# Editing a nanobody against a sigma-70 factor

The target is an RNA polymerase sigma-70 factor from Prolixibacteraceae.

Target sequence: MTAEERNNNWFRQVFDKHYKAIRNFVYYLSGDLSLADDLTQDVFLFLWEERDKINDETVKSYLFTIAKNRYFKHHQKKTIRLNFVNKLINEPNHESPEFVLELKEFDQKLQSAIAEIPDKTRAIFLMSRIDQMTYSEIATVMQLSNKAVEKHMSKALQLLRQKVDKKL

Starting nanobody sequence: EVQLVESGGGLVQPGGSLTLSCAASGSTISGYAMAWYRQAPGKKRELVAGITTFGNANYMDSVKGRFTISRDNAKNSVYLQMNSLRAEDTAVYYCAAMRIAGGRLISFYWGQGTLVTVSS

Backbone model:
Amino acid sequence: MTAEERNNNWFRQVFDKHYKAIRNFVYYLSGDLSLADDLTQDVFLFLWEERDKINDETVKSYLFTIAKNRYFKHHQKKTIRLNFVNKLINEPNHESPEFVLELKEFDQKLQSAIAEIPDKTRAIFLMSRIDQMTYSEIATVMQLSNKAVEKHMSKALQLLRQKVDKKL
Amino acid sequence: EVQLVESGGGLVQPGGSLTLSCAASGSTISGYAMAWYRQAPGKKRELVAGITTFGNANYMDSVKGRFTISRDNAKNSVYLQMNSLRAEDTAVYYCAAMRIAGGRLISFYWGQGTLVTVSS
Repeated sequence: MTAEERNNNWFRQVFDKHYKAIRNFVYYLSGDLSLADDLTQDVFLFLWEERDKINDETVKSYLFTIAKNRYFKHHQKKTIRLNFVNKLINEPNHESPEFVLELKEFDQKLQSAIAEIPDKTRAIFLMSRIDQMTYSEIATVMQLSNKAVEKHMSKALQLLRQKVDKKL
Repeated sequence: EVQLVESGGGLVQPGGSLTLSCAASGSTISGYAMAWYRQAPGKKRELVAGITTFGNANYMDSVKGRFTISRDNAKNSVYLQMNSLRAEDTAVYYCAAMRIAGGRLISFYWGQGTLVTVSS
């Protein structure tokens, strides 16, 4: 196996393993699916030139760092809109149109409240709740302490309680 | 399978302009993220500009405002318009193509490179 063949195989494995997580992360930061796809493609184009410096143990953290830095330097938005509820709304376990409408209204209020959370806190919250990452995993990829991750989660919950009516 | 052939390199004076072309054959480029990389003597290859499957471009900081990447899917080609060239832009420039489907990397291809020399 040539050096070029090993590098191509390594890059493909890293890409396939991490692309979705990085795309989700940029979406949680930005609320913009097009930007998430675009920025993630750019991150992996950049990774290609850095492949000789990066091992498998650190590559995930490195990818999140590139994505985070590029988002905050060049792409940070002040107004965010999210849409997370297509799977839940489309679940065929309820028959009543009134019930579906109430779920949609709650999800819309929740999504609006989540969109108002500061970008970094929002991404940490959604990585925990949607991607089911542990606080330790989030701390590793965000280069934070576990305590800092806990503070971000507490802040997110505080902001959500202030903005969302708890009636179900 | 995609083959990439770069052209348009040459000798140019500082402050001058040059347009690089990357002609693709074997498959359409419409499903590919395309990029220009460069490698100066004694240095590692670096990303210069990328253009996504959606047509959005990104640039390294030192070329922003001077270089423009574009794609013409009908001509199966990608271009790099280089303006206000500086001695530090001297390098071999490579075209690259990255096909993504379903969040997975399908293929990644390089061209042979074209030399750009910026010298007085």

Every structure and binding effect here is a computer prediction, not a measurement.

## Mutant 1: I106W + S107G

With I106W + S107G in CDR3, predicted binding is improved. The nanobody's I106 makes a backbone hydrogen bond to target R12, whereas W106 only grazes that residue, as position 107 does before and after. Nanobody M98 also loses its contact with target Q41. These changes don't explain the gain, and neither edit can be credited alone. This mutant becomes the template, the best design so far and the basis for further edits.

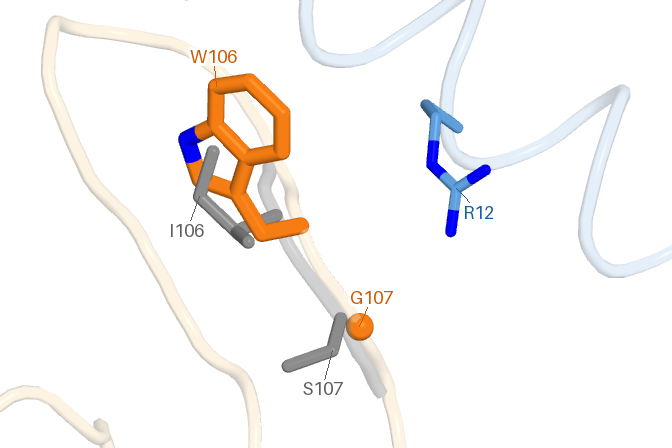
I106W + S107G beside target R12, with old side chains in gray, new ones in orange and the target in blue. These views use one predicted model apiece and draw its polar contacts as dashes; the discussion ignores those that don't recur across predictions.

## Mutant 2: N58Y + L105I

N58Y + L105I is predicted to diminish binding sharply. In the template, N58 of CDR2 rests against target D42. L105 of CDR3 nestles against target F11, R12 and F15 and makes a backbone hydrogen bond to D16. The mutant has no reliable modelled placement, so its new contacts are unknown. Either tyrosine's bulk or isoleucine's branching near the backbone could spoil the fit, and both edits are dropped.

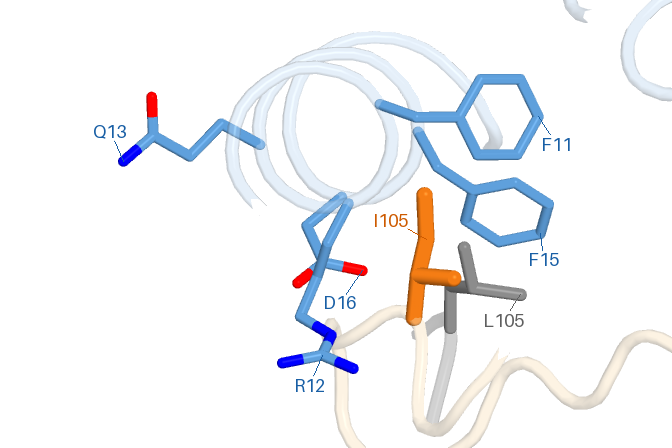
L105I overlaid on the template's pose, with target F11, R12, Q13, F15 and D16.

## Mutant 3: T53R

The CDR2 edit T53R is predicted to be very harmful. The template's T53 hydrogen-bonds to target Q41 through both backbone and side chain. Arginine probably cannot reproduce the short reach of threonine's hydroxyl, though the mutant complex is too uncertain to confirm this. T53 stays.

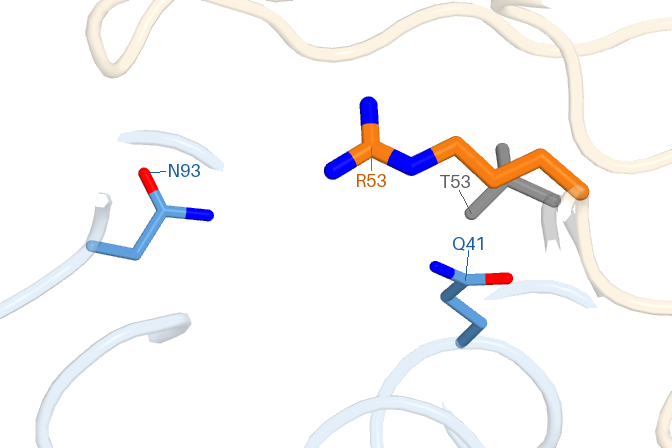
T53R overlaid on the template's pose, near target Q41 and N93.

## Mutant 4: F54S + G107Y

For F54S + G107Y, predicted binding is greatly reduced. The template's F54, in CDR2, lies against target D37 and D38, while G107 in CDR3 just brushes target R12. No dependable arrangement emerges for the mutant. Serine may give up useful surface, or tyrosine may restrict a loop that benefits from glycine's flexibility. Neither edit is kept.

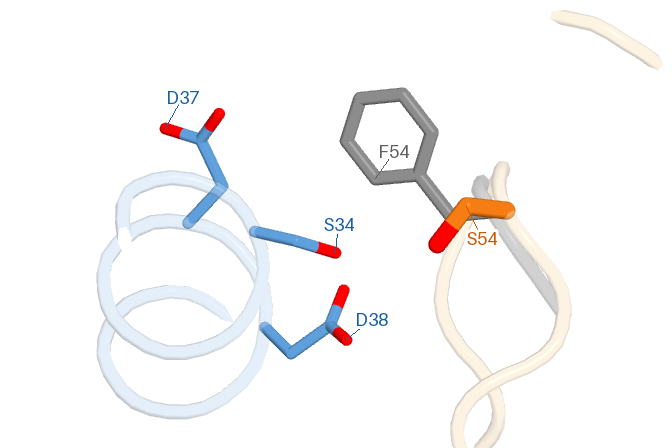
F54S superimposed on the template's pose, with target S34, D37 and D38.

## Mutant 5: N56Y

N56Y in CDR2 is predicted to diminish binding severely. The template's N56 sits against target D38 and hydrogen-bonds to it. Tyrosine can donate a hydrogen bond too, but from the far end of a rigid ring, which may suit this spot poorly. Its contacts cannot be modelled with confidence, and the template stands.

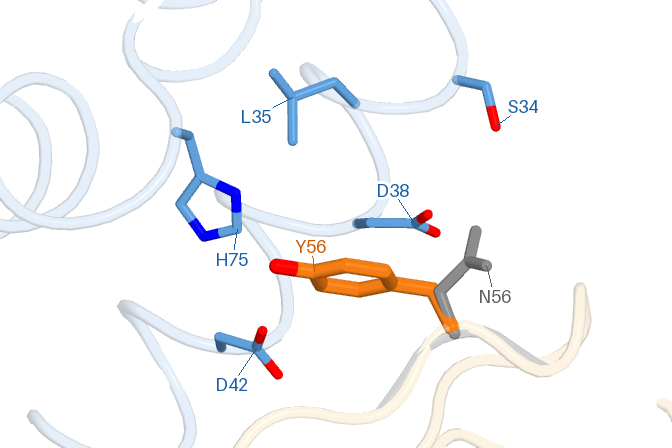
N56Y overlaid on the template's pose, among target S34, L35, D38, D42 and H75.

## Mutant 6: T52L

With T52L, predicted binding is much reduced. In the template's CDR2, T52 fits against target D38 and Q41 and forms a hydrogen bond with D38. Leucine removes the hydroxyl and brings a larger, greasy group to a polar patch. That plausibly explains why the mutant finds no convincing position on the target. The edit is discarded.

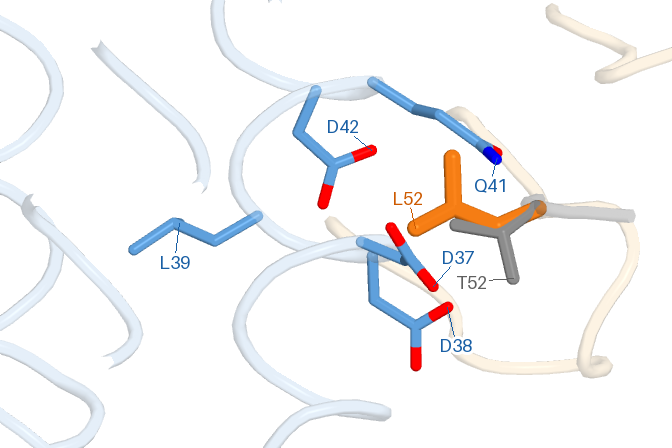
T52L placed on the template's pose, with target D37, D38, L39, Q41 and D42.

## Mutant 7: R104N

R104N, in CDR3, is predicted to be highly harmful. The template's R104 leans on target D16 and forms a salt bridge with it. Asparagine is shorter and neutral, so lost reach, lost charge or both may be responsible. The mutant's own contacts remain unresolved, and arginine is retained.

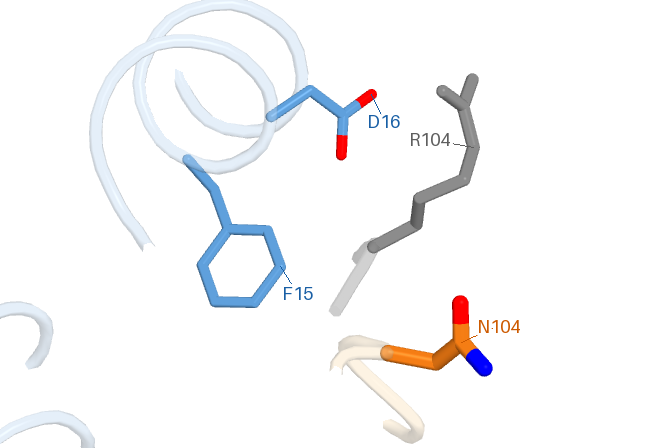
R104N beside target F15 and D16.

## Mutant 8: N58K

Under N58K, predicted binding is strongly reduced. The template's N58 touches target D42, so a positive lysine looks attractive on paper, yet no trustworthy complex results. Perhaps the longer side chain cannot be accommodated, whatever its charge offers. The template keeps N58.

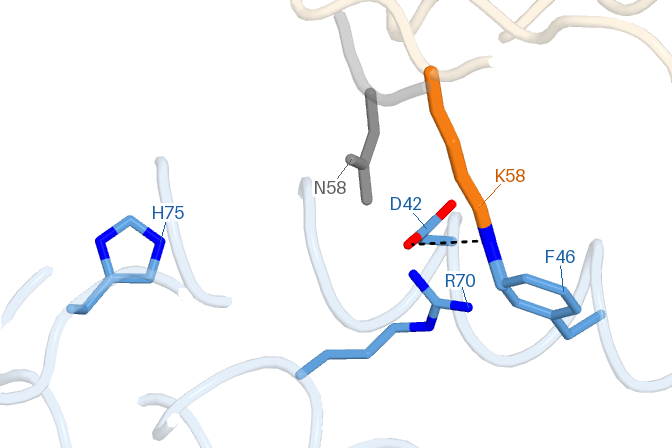
N58K with target D42, F46, R70 and H75.

## Mutant 9: N58E

N58E is predicted to diminish binding by a wide margin, again leaving the nanobody's placement uncertain. Glutamate could be repelled by target D42, which the original asparagine contacts, but repulsion cannot explain the lysine result. Lysine, glutamate and the tyrosine of mutant 2 are all larger than asparagine, which suggests that size or shape matters here. The edit is not carried forward.

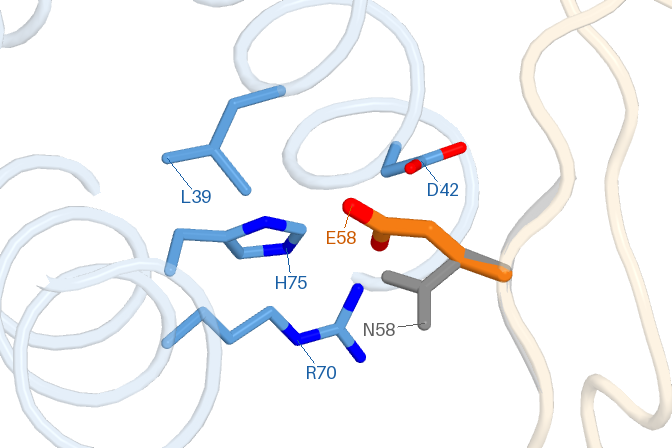
N58E overlaid on the template's pose, with target L39, D42, R70 and H75.

## Mutant 10: T53F + N56K

Together, T53F + N56K are predicted to be very harmful. Both replace CDR2 side chains that make hydrogen bonds, T53 to target Q41 and N56 to target D38, and the mutant gives no clear picture of what takes their place. The T53R result makes a bulky residue at 53 a reasonable suspect, but the lysine's share cannot be separated out. Both edits are set aside.

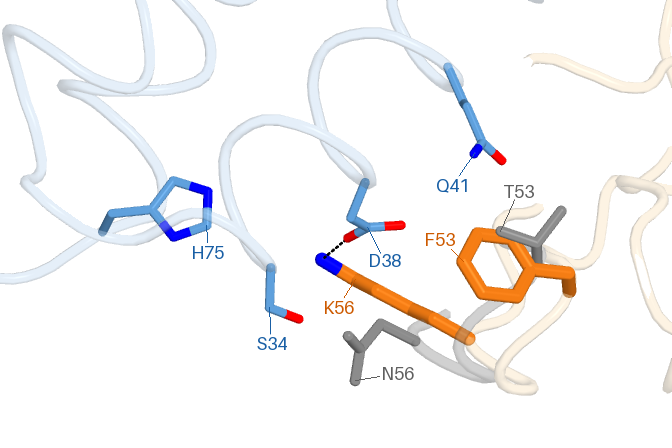
T53F + N56K near target S34, D38, Q41 and H75.

## Mutant 11: G103W

G103W leaves predicted binding greatly reduced. In the template, this CDR3 glycine skims target F15, D16 and Y19. Those aromatic neighbors might seem to invite a tryptophan, but the mutant cannot be placed reliably. The loop may pass too close for a large ring, or it may need a backbone shape that favors glycine. G103 remains.

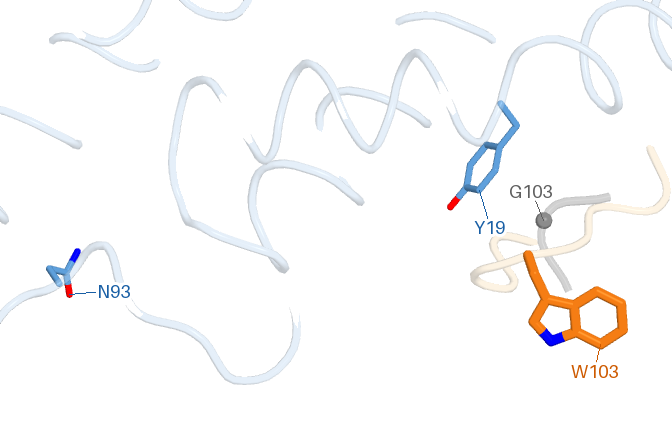
G103W with target Y19 and N93.

## Mutant 12: N56R

N56R is predicted to boost binding. The asparagine's hydrogen bond to target D38 disappears, but arginine stays against D38 and also reaches target L35. Contacts appear elsewhere too: nanobody K44 forms a salt bridge with target D52, nanobody R45 meets target W48, and nanobody I100 meets target Y19.

A flexible, positive side chain probably suits this acidic stretch better than tyrosine does. Lysine shares those traits, so its predicted loss in mutant 10 may reflect the accompanying T53F. The N56R mutant becomes the template.

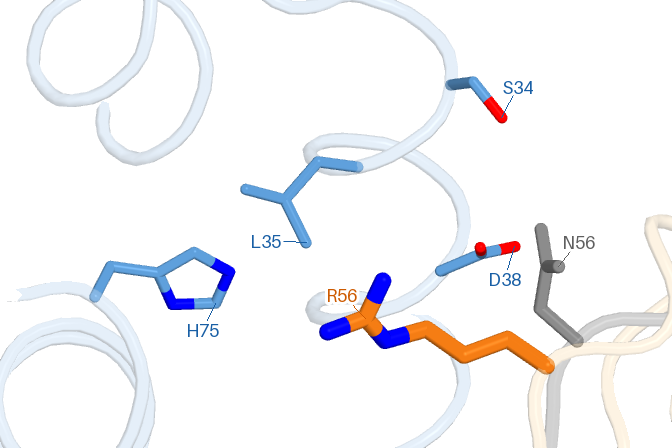
N56R among target S34, L35, D38 and H75.

## Mutant 13: G50L

With G50L in CDR2, predicted binding is sharply reduced. The template's G50 makes only glancing contact with target L45, a residue that nanobody A35 and L47 already touch in the starting design. An added leucine may crowd this hydrophobic cluster, although the mutant's geometry is too doubtful to tell. Glycine stays.

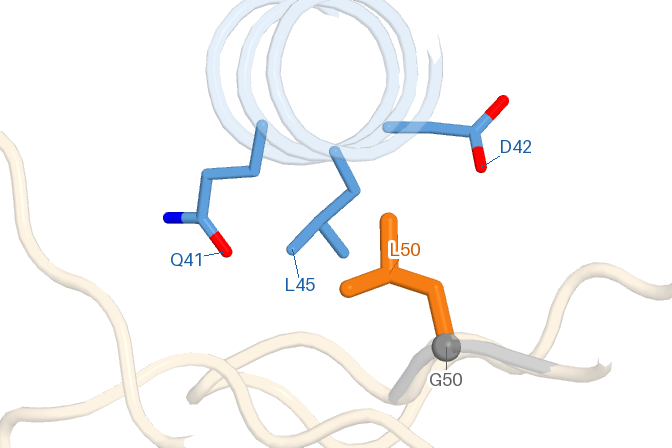
G50L superimposed on the template's pose, with target Q41, D42 and L45.

## Mutant 14: A35I + T52S

A35I + T52S is predicted to diminish binding heavily. The template's A35, in CDR1, sits against target L45, while its T52 contacts target Q41 and hydrogen-bonds to D38. Isoleucine may be too large for the first site, and serine keeps the hydroxyl but loses a methyl group that could help at the second. With no credible complex and neither edit tested alone, the cause stays open. Neither is adopted.

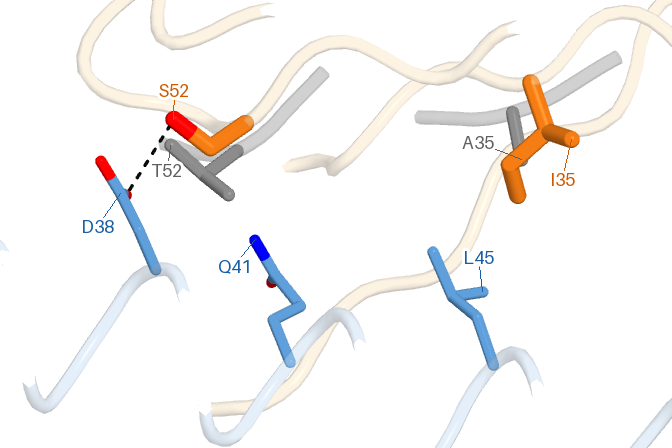
A35I + T52S beside target D38, Q41 and L45.

## Mutant 15: R104K

R104K is predicted to be harmless, with binding essentially unchanged. Lysine still lies against target D16, although arginine's salt bridge is absent from the model. Set beside R104N, this suggests that a long, positive side chain matters more than that particular bridge. With no clear gain, the template keeps R104.

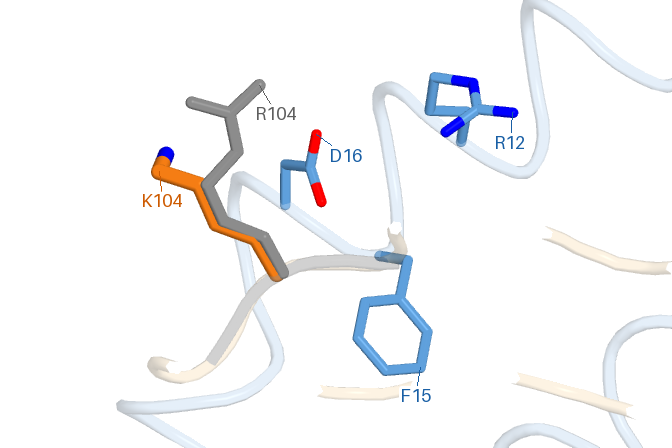
R104K with target R12, F15 and D16.

## Mutant 16: F54R

With F54R, predicted binding is improved. The template's phenylalanine rests against target D37 and D38 without complementing their charge. Arginine lies along target S34 and D37, hydrogen-bonding to the serine and forming a salt bridge with the aspartate. Nanobody M98 also gains contact with target F44. A better chemical match to the acidic surface is the likely reason, and the edit is kept.

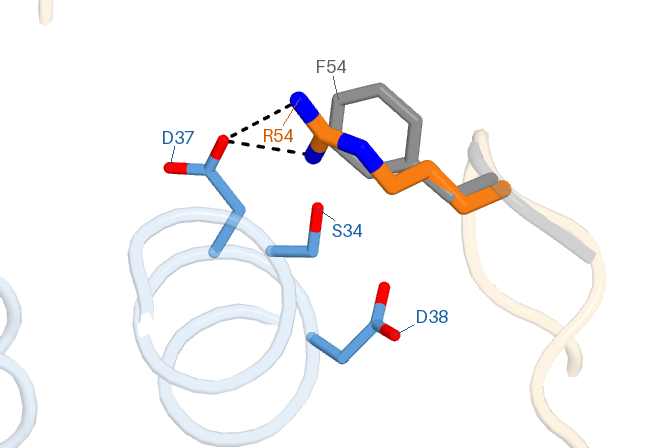
F54R beside target S34, D37 and D38.

## The final design and what the target wants

The best design is mutant 16, which carries F54R + N56R + I106W + S107G. Its predicted binding is greatly improved over the start, and its interface is modelled with moderate confidence.

Final sequence: EVQLVESGGGLVQPGGSLTLSCAASGSTISGYAMAWYRQAPGKKRELVAGITTRGRANYMDSVKGRFTISRDNAKNSVYLQMNSLRAEDTAVYYCAAMRIAGGRLWGFYWGQGTLVTVSS

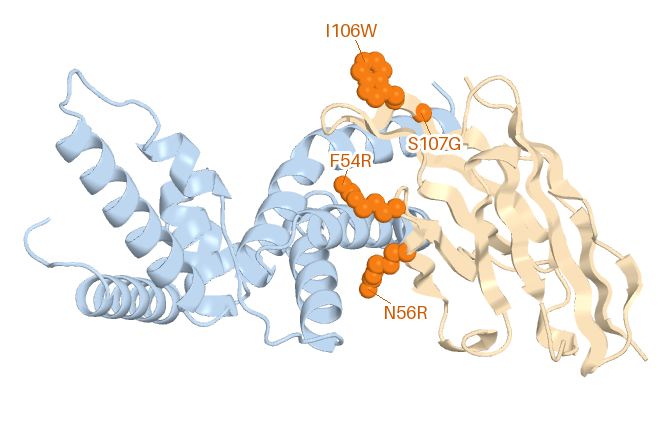
The whole final complex, with the target in pale blue, the nanobody in pale orange and side chains that differ from the start as orange spheres.

Along the target's acidic helical face, the predictions favor a CDR2 that combines short polar residues with long positive ones. Nanobody T52 and T53 hydrogen-bond to target D38 and Q41, respectively. In the final model, nanobody R54 forms a salt bridge with target D37, and R56 with target D42. Positive charge is not favored everywhere, since threonine outperforms arginine at 53 and asparagine outperforms lysine at 58.

The target's hydrophobic surface is met mostly by nonpolar and aromatic side chains. Nanobody A35, L47 and M98 gather around target L45, while nanobody Y37, F108 and W110 contact target W48. Nanobody M98, I100 and L105 share the patch around target F11 and F15. These roles rest mainly on modelled contacts, as none of these positions is edited alone. Beside them, target D16 appears to want arginine or lysine at nanobody position 104, and W106 with G107 is favored as a pair for unclear reasons.

The predictions argue against adding bulk at nanobody G50 or G103, enlarging N58, placing tyrosine at 56, or trading the threonines at 52 and 53 for large residues. They favor keeping those small residues in place and putting arginine at 54 and 56, where it can reach the target's aspartates.